The target is a bacterial zinc finger CGNR domain-containing protein, or possibly one domain of it. Its site combines a helical surface, where alanines and larger hydrophobic residues sit among charged ones, with neighboring loops rich in proline and acidic side chains.

Target sequence: MPCEHPSEPQLVGGFACLDFCNTVSGWDGPGPRERAGTPAALAAWCARVFGETPRIDAAGWARLIRLRATLHAVLDAMATRADPPAEAVAELQAEVAEAAARRRLTVTAAGGAWRDAPPADGTAVRHRLAMDALDLLLQGEPARLKRCAGHDCAWLFYDRSKNASRRWCLMADCGTSDKVRRFRQRQRSGDAV

Starting binder, a 63-residue helical minibinder: SEEIEKAIEEIKGALKAIAKGMKKLREKIKSGNNSSTIRFALPSLYDEQQVLKYALEELKKAQ

A model of the two together, with the target as the first chain:
Amino acid sequence: MPCEHPSEPQLVGGFACLDFCNTVSGWDGPGPRERAGTPAALAAWCARVFGETPRIDAAGWARLIRLRATLHAVLDAMATRADPPAEAVAELQAEVAEAAARRRLTVTAAGGAWRDAPPADGTAVRHRLAMDALDLLLQGEPARLKRCAGHDCAWLFYDRSKNASRRWCLMADCGTSDKVRRFRQRQRSGDAV
Amino acid sequence: SEEIEKAIEEIKGALKAIAKGMKKLREKIKSGNNSSTIRFALPSLYDEQQVLKYALEELKKAQ
């Protein structure tokens, strides 16, 4: 039985780039659920994630949706201990290069920091998400980047638990759904023993 | 217009082809063939499907 996810976006991934990938539930199953399928829906998601609502036109939206597939391919591969396709890595690298050229470096006596442009449009949003993914890939612990074990979920999350022991994306039904599925599988296999 | 109608028919054709491709990829995943290539192709087709569905709805409004 597949995991039950609410229709509104949930911010449980631990990084904005993961929450972006998680605008789709069950992408590899028979009935994926889309939450960012229009420019308006994606702008509403941005308001929840960044606290500001960008102006996203159809072209900007389409460009962001294509980035979503690229991010998913790279991050899901890492979460499942597989090598990502070279094309997806190259696409991410190109987005990161564009994003980095637009960032501002701030240096004070307290140190240095990157400063992002406000998320005013689709390009600024795209750059923020690409850099967030780069930060996860460079600074994150690989063992903590996980694909939810819930049935037909496919959400990605960064496990910040003390022992890196979480197996589900924190949606209540994903853990229950997986335990029920595993029980039914063991019952079938046990009959064969 | 005639050009809008032609674009609609082309998008409908592409959507049918994408749906067939996604079904085949899901069947490969179910059968245990879950290479990184398949795991990239499926979300890429899914996202292209969303782009084309949006474009189709916008073209229908223009009729």

All structures and outcomes here are computed, so each verdict comes from scoring a predicted interface rather than from an experiment. Each round mutates the incumbent, the best binder so far.

## Round 1: Both helices

What do R26->F in the binder's first helix and D47->A and Y54->Q in its second do together?

Prediction: Affinity is expected to be far lower. F26 loses arginine's hydrogen bond to the target's G29 backbone, and A47 gives up a salt bridge to target R68. Q54 keeps target W61 but loses T38 and P39. No single mutation can be blamed.

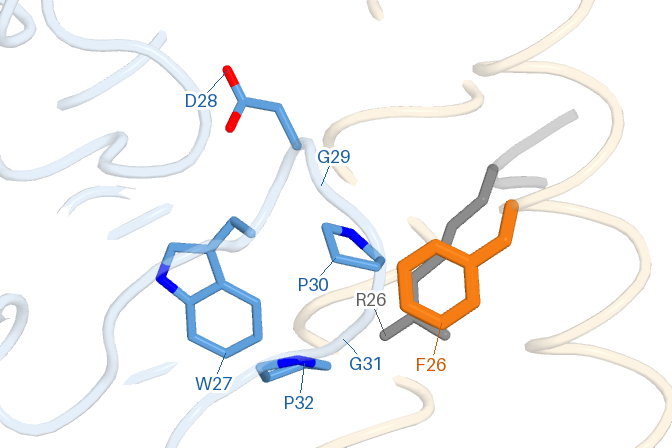
R26->F near target D28, G29 and P30, with the old side chain gray, the new one orange and target residues blue. In every panel, a dashed line is a polar contact in that particular model; a bond that most other predictions lack is treated as absent in the text.

## Round 2: Along the second helix

How about F40->I, D47->N and E48->W?

Prediction: The variant is far inferior by the score. The binder shifts, I40 misses target A73 and A88, which the phenyl ring reaches, and neutral N47 loses the bridge to target R68. Position 48 makes no lasting contact before or after.

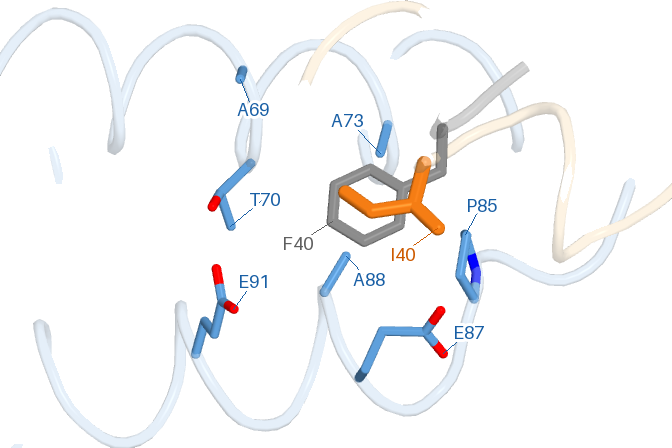
F40->I beside target A73, P85 and A88.

## Round 3: Ring to chain

What does F40->M do alone?

Prediction: It is expected to reduce affinity. Methionine still meets target A73, P85 and A88 but loses E87. A flat, rigid ring probably covers this patch better than a flexible chain.

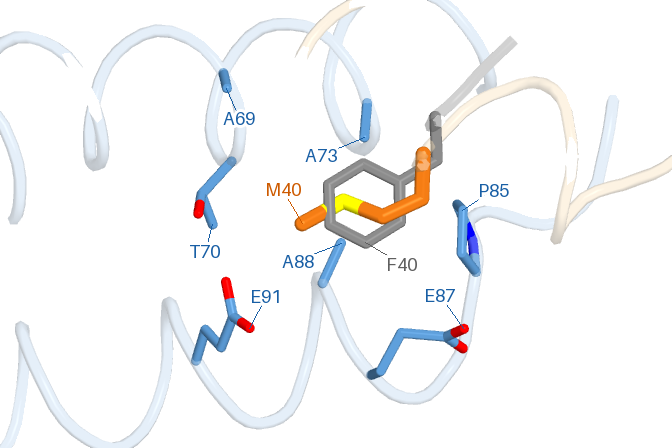
F40->M among target A73, P85, E87 and A88.

## Round 4: Alanines and a lysine

What follows from F40->A, L42->A and D47->K?

Prediction: Predicted affinity is much lower. The mutations remove the ring, trim a leucine lying against target W27 and D28, and reverse a charge near target R68. The binder cannot be placed reliably, so its new contacts are unknown.

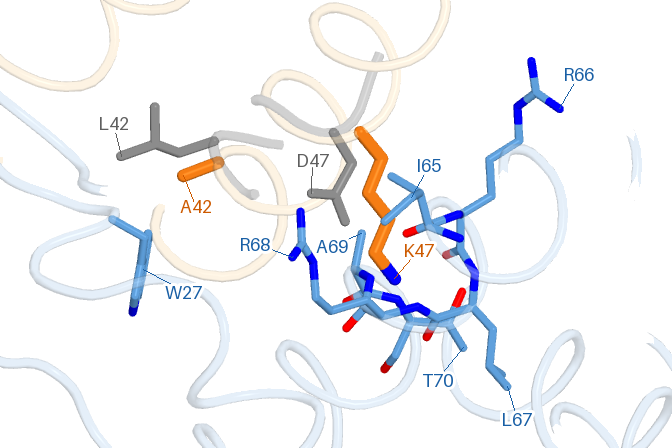
D47->K and L42->A overlaid on the incumbent's pose, near target W27, I65 and R68.

## Round 5: Lysine at 46

How does Y46->K fare?

Prediction: This is expected to reduce affinity sharply. Tyrosine rests against target V24 and P32 and hydrogen-bonds to E34. Lysine could in principle pair with that glutamate, but no dependable binding arrangement emerges, suggesting that the nonpolar packing matters.

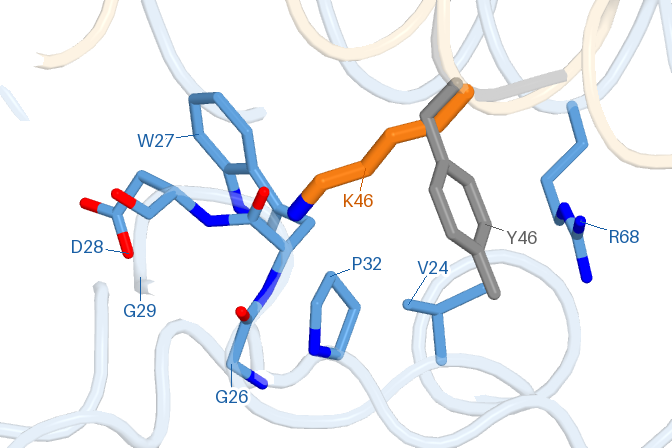
Y46->K superimposed on the incumbent's pose, near target V24, W27 and P32.

## Round 6: Smaller side chains

What happens with R39->S, F40->V and Y54->H?

Prediction: By the score, the result is far inferior. Serine cannot reproduce arginine's salt bridge to target D76, and both aromatic positions offer less packing surface. The modelled placement is too uncertain to say more.

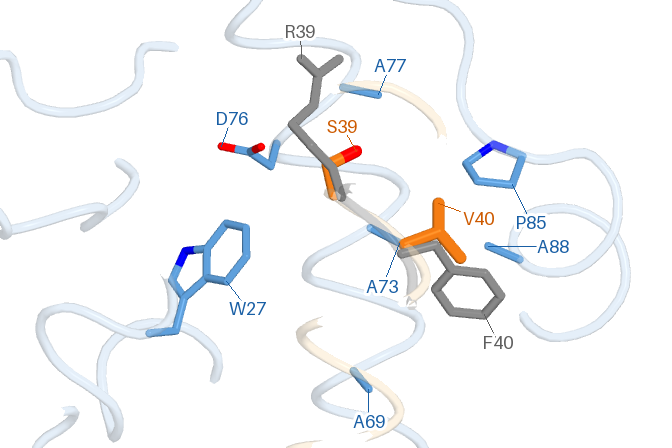
F40->V and R39->S overlaid on the incumbent's pose, near target A73, D76 and P85.

## Round 7: Tyrosine at 26

What is the effect of R26->Y?

Prediction: Predicted affinity is about the same. Tyrosine drops the hydrogen bond to target G29 but stays against that loop, touching P30 instead of P32. The bond appears dispensable, though the incumbent keeps its arginine.

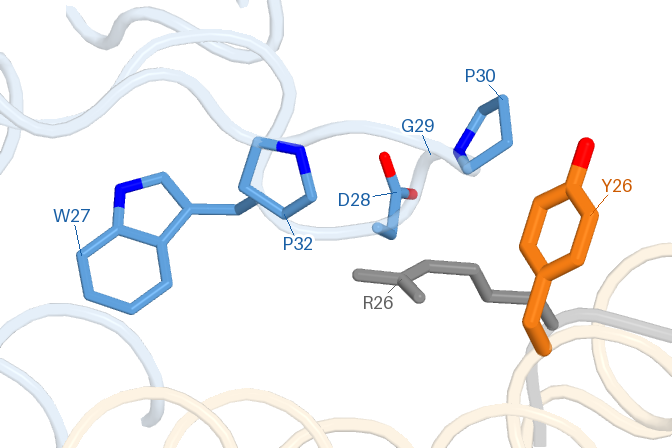
R26->Y beside target D28, G29, P30 and P32.

## Round 8: A shorter acid

What does removing one methylene with E48->D do?

Prediction: Predicted affinity is far lower. Neither residue contacts the target steadily, yet binder R39 loses its hydrogen bond to target T80, and binder D47 its bridge to target R68. Direct contacts don't explain this, though aspartate's weaker helix propensity may contribute.

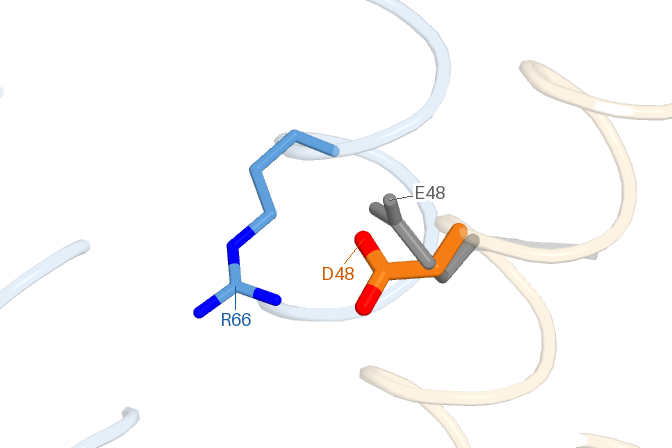
E48->D with target R66.

## Round 9: Lysine at 43

How does P43->K, within the second helix, turn out?

Prediction: It is far inferior by the score. Proline sits against target W27, A69 and H72. Lysine trades A69 for A73, while binder R39 loses its links to target D76 and T80. A positive charge may fit poorly among these rings and methyl groups.

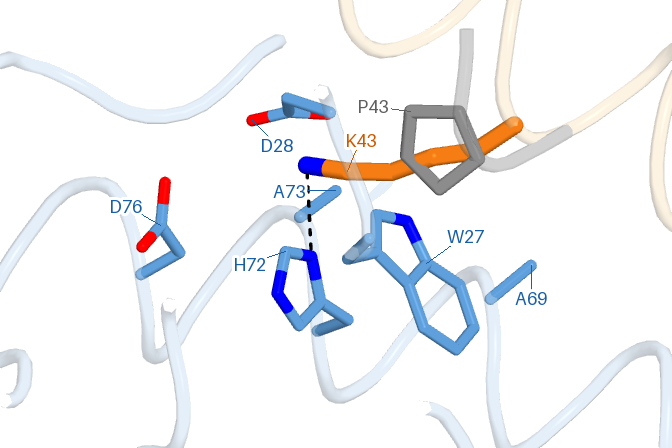
P43->K among target W27, A69, H72 and A73.

## Round 10: Tyrosine at 43

And how does P43->Y turn out?

Prediction: It is expected to enhance affinity. Tyrosine keeps proline's partners, adds target A73 and hydrogen-bonds to target D28, while binder R39 moves its salt bridge from target D76 to D28. A ring with a polar tip plausibly suits this partly aromatic patch with acidic edges. The variant becomes the incumbent.

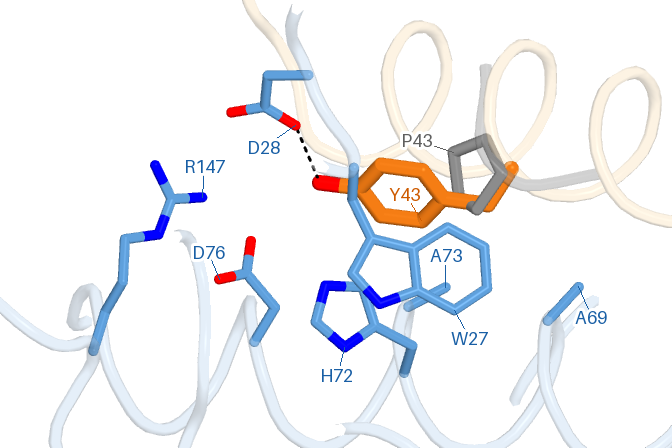
P43->Y among target W27, D28, H72 and A73.

## Round 11: Longer reach

What comes of S36->N, L42->M and Y54->W?

Prediction: Predicted affinity is much lower. N36 keeps a hydrogen bond to the target's D83 backbone and W54 adds target A58, but M42 loses leucine's contact with target D28, and binder Y46 leaves target W27. Losses along that loop may outweigh the additions.

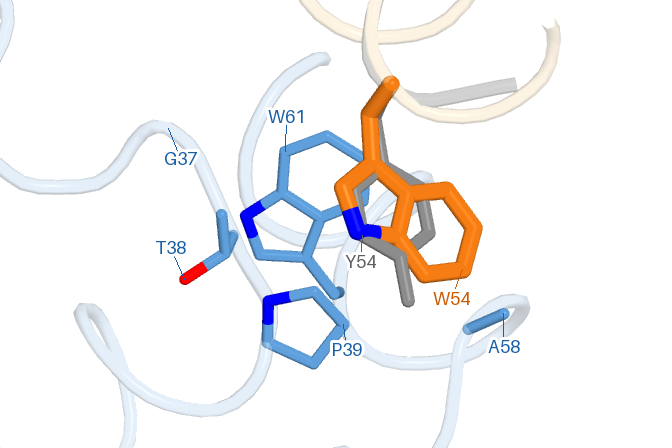
Y54->W beside target T38, P39, A58 and W61.

## Round 12: Proline at 46

What about L42->A, Y46->P and Y54->H?

Prediction: Together they are expected to reduce affinity greatly. No trustworthy placement emerges. Proline removes a ring that touches target V24, W27 and P32 and may distort the helix, but its share of the loss is not isolated.

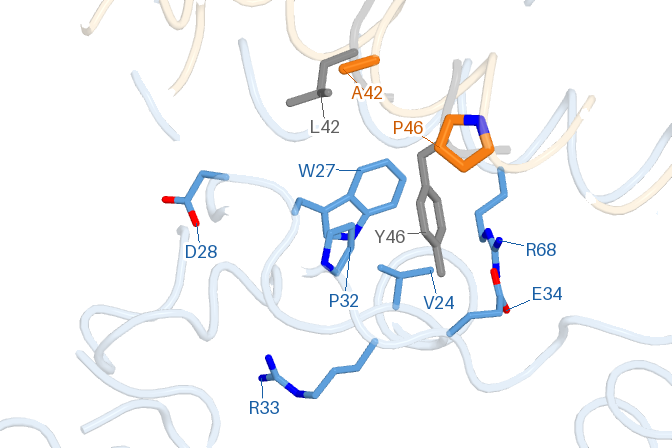
Y46->P and L42->A with target V24, W27, D28 and P32.

## Round 13: Charge reversal

What does D47->K do on its own?

Prediction: The variant is far inferior by the score. Aspartate lies against target W27, I65 and A69 and pairs with R68. Lysine instead pairs with target D28 in a different binding orientation, perhaps because R68 repels it.

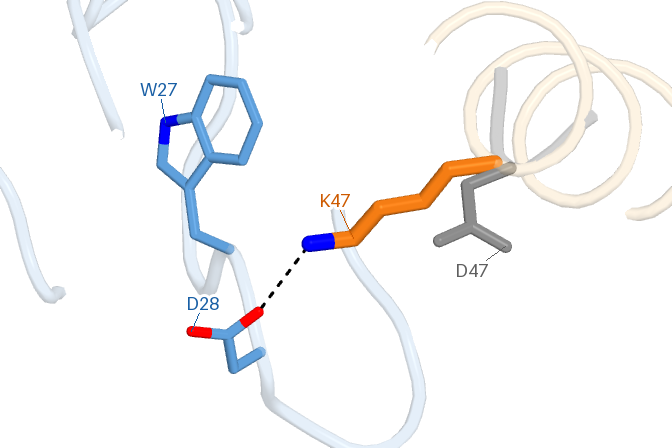
D47->K near target W27 and D28, with the old binder overlaid on the new pose.

## Round 14: Three polar positions

How do S31->A, T37->K and D47->A fare?

Prediction: Predicted affinity is higher, and all three carry forward. Position 31 stays off the interface, and 37 only grazes target P85, before and after. A47 keeps just target I65, giving up the R68 bridge but also a likely repulsion from target E34. The contacts don't clearly explain the gain, and no mutation earns sole credit, especially as D47->A also appears in round 1.

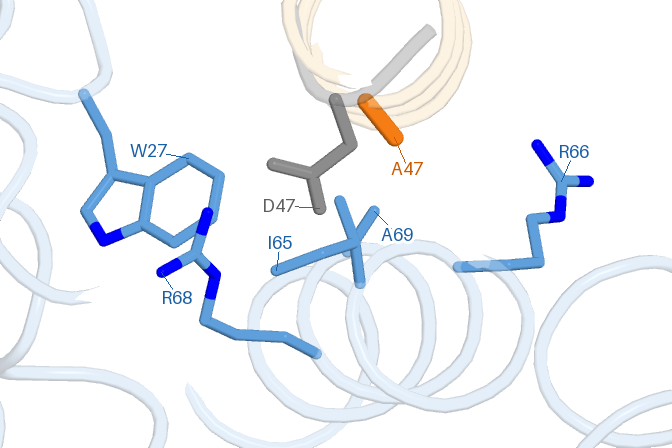
D47->A beside target I65, R68 and A69.

## Round 15: Valine at 43

What changes with Y43->V?

Prediction: Predicted affinity is essentially unchanged, and Y43 stays. Valine retains target W27, A69 and H72 without the D28 hydrogen bond, while binder R39 and L42 settle against W27. Uncharged packing may matter more here than the ring itself.

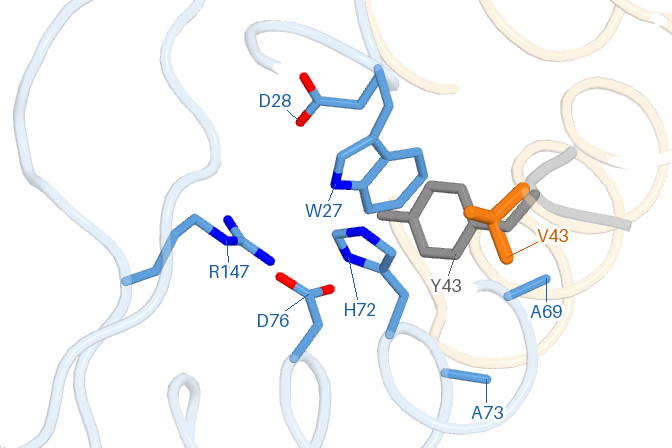
Y43->V among target W27, D28, A69 and H72.

## Round 16: Moving the rings

Where do F40->V, L42->F and Y54->W lead?

Prediction: They are expected to reduce affinity substantially. V40 keeps only P85 from phenylalanine's broad target patch, and F42 leaves target D28 and merely brushes W27. W54 again adds target A58. Lost packing at 40 is a plausible contributor, given round 3.

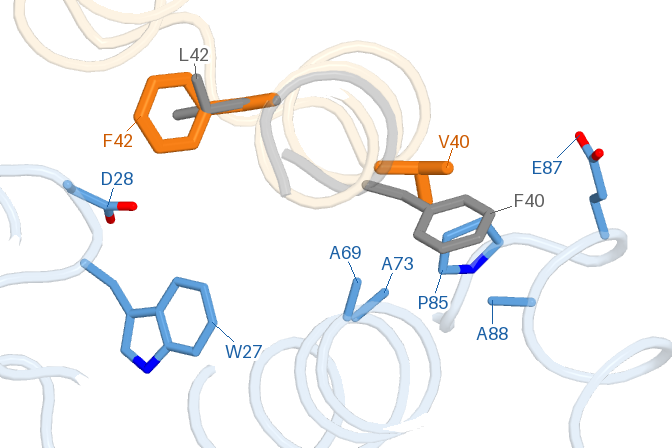
F40->V and L42->F near target W27, A73 and P85.

## Round 17: Moving a hydroxyl

What results from K37->R, F40->Y and Y46->V?

Prediction: The variant is roughly level by the score, so the incumbent stands. Y40 preserves the ring's packing and adds hydrogen bonds to target T70 and E91. V46 keeps target W27 and P32 but loses V24 and E34, while R37 still only skims target P85. Gains and losses may cancel.

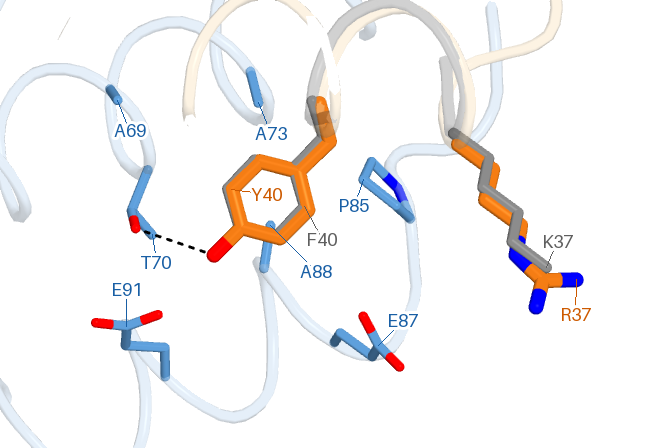
F40->Y and K37->R near target T70, P85 and E91.

## What this target wants

The best design combines P43->Y from round 10 with S31->A, T37->K and D47->A from round 14. Its predicted affinity is far higher than the starting binder's, and its interface is modelled with confidence.

Final sequence: SEEIEKAIEEIKGALKAIAKGMKKLREKIKAGNNSSKIRFALYSLYAEQQVLKYALEELKKAQ

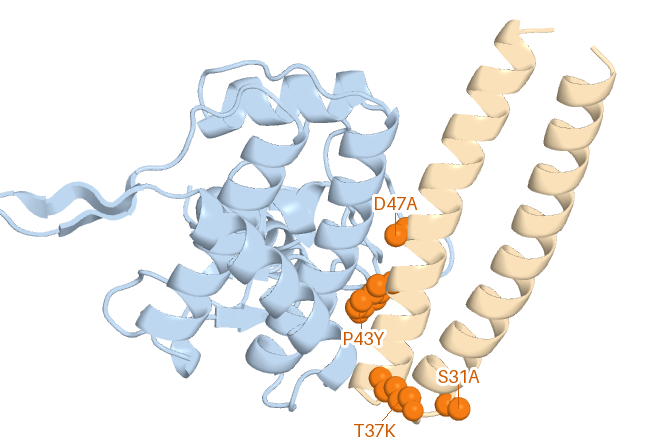
The final complex, with the target pale blue, the binder pale orange and side chains that differ from the start as orange spheres.

The predictions favor a largely uncharged packing face on the binder's second helix. Position 40 does best with an aromatic ring against target A73, P85 and A88. Position 43 takes tyrosine or valine against target W27 and H72. Position 46 seems to need nonpolar surface against target P32, supplied by tyrosine or, in one combination, valine.

Farther along, binder A47 meets target I65, and binder V51 and Y54 meet target W61. Every variant replacing Y54 scores far lower, though none changes it alone. Polar links complete the modelled interface: binder R39 to target D28, binder S44 to target R66, and binder S36 to the target's D83 backbone.

The predictions argue against lysine at binder positions 43, 46 or 47, against removing the ring at 40, and against shortening E48 to aspartate, even though that residue has no steady partner on the target.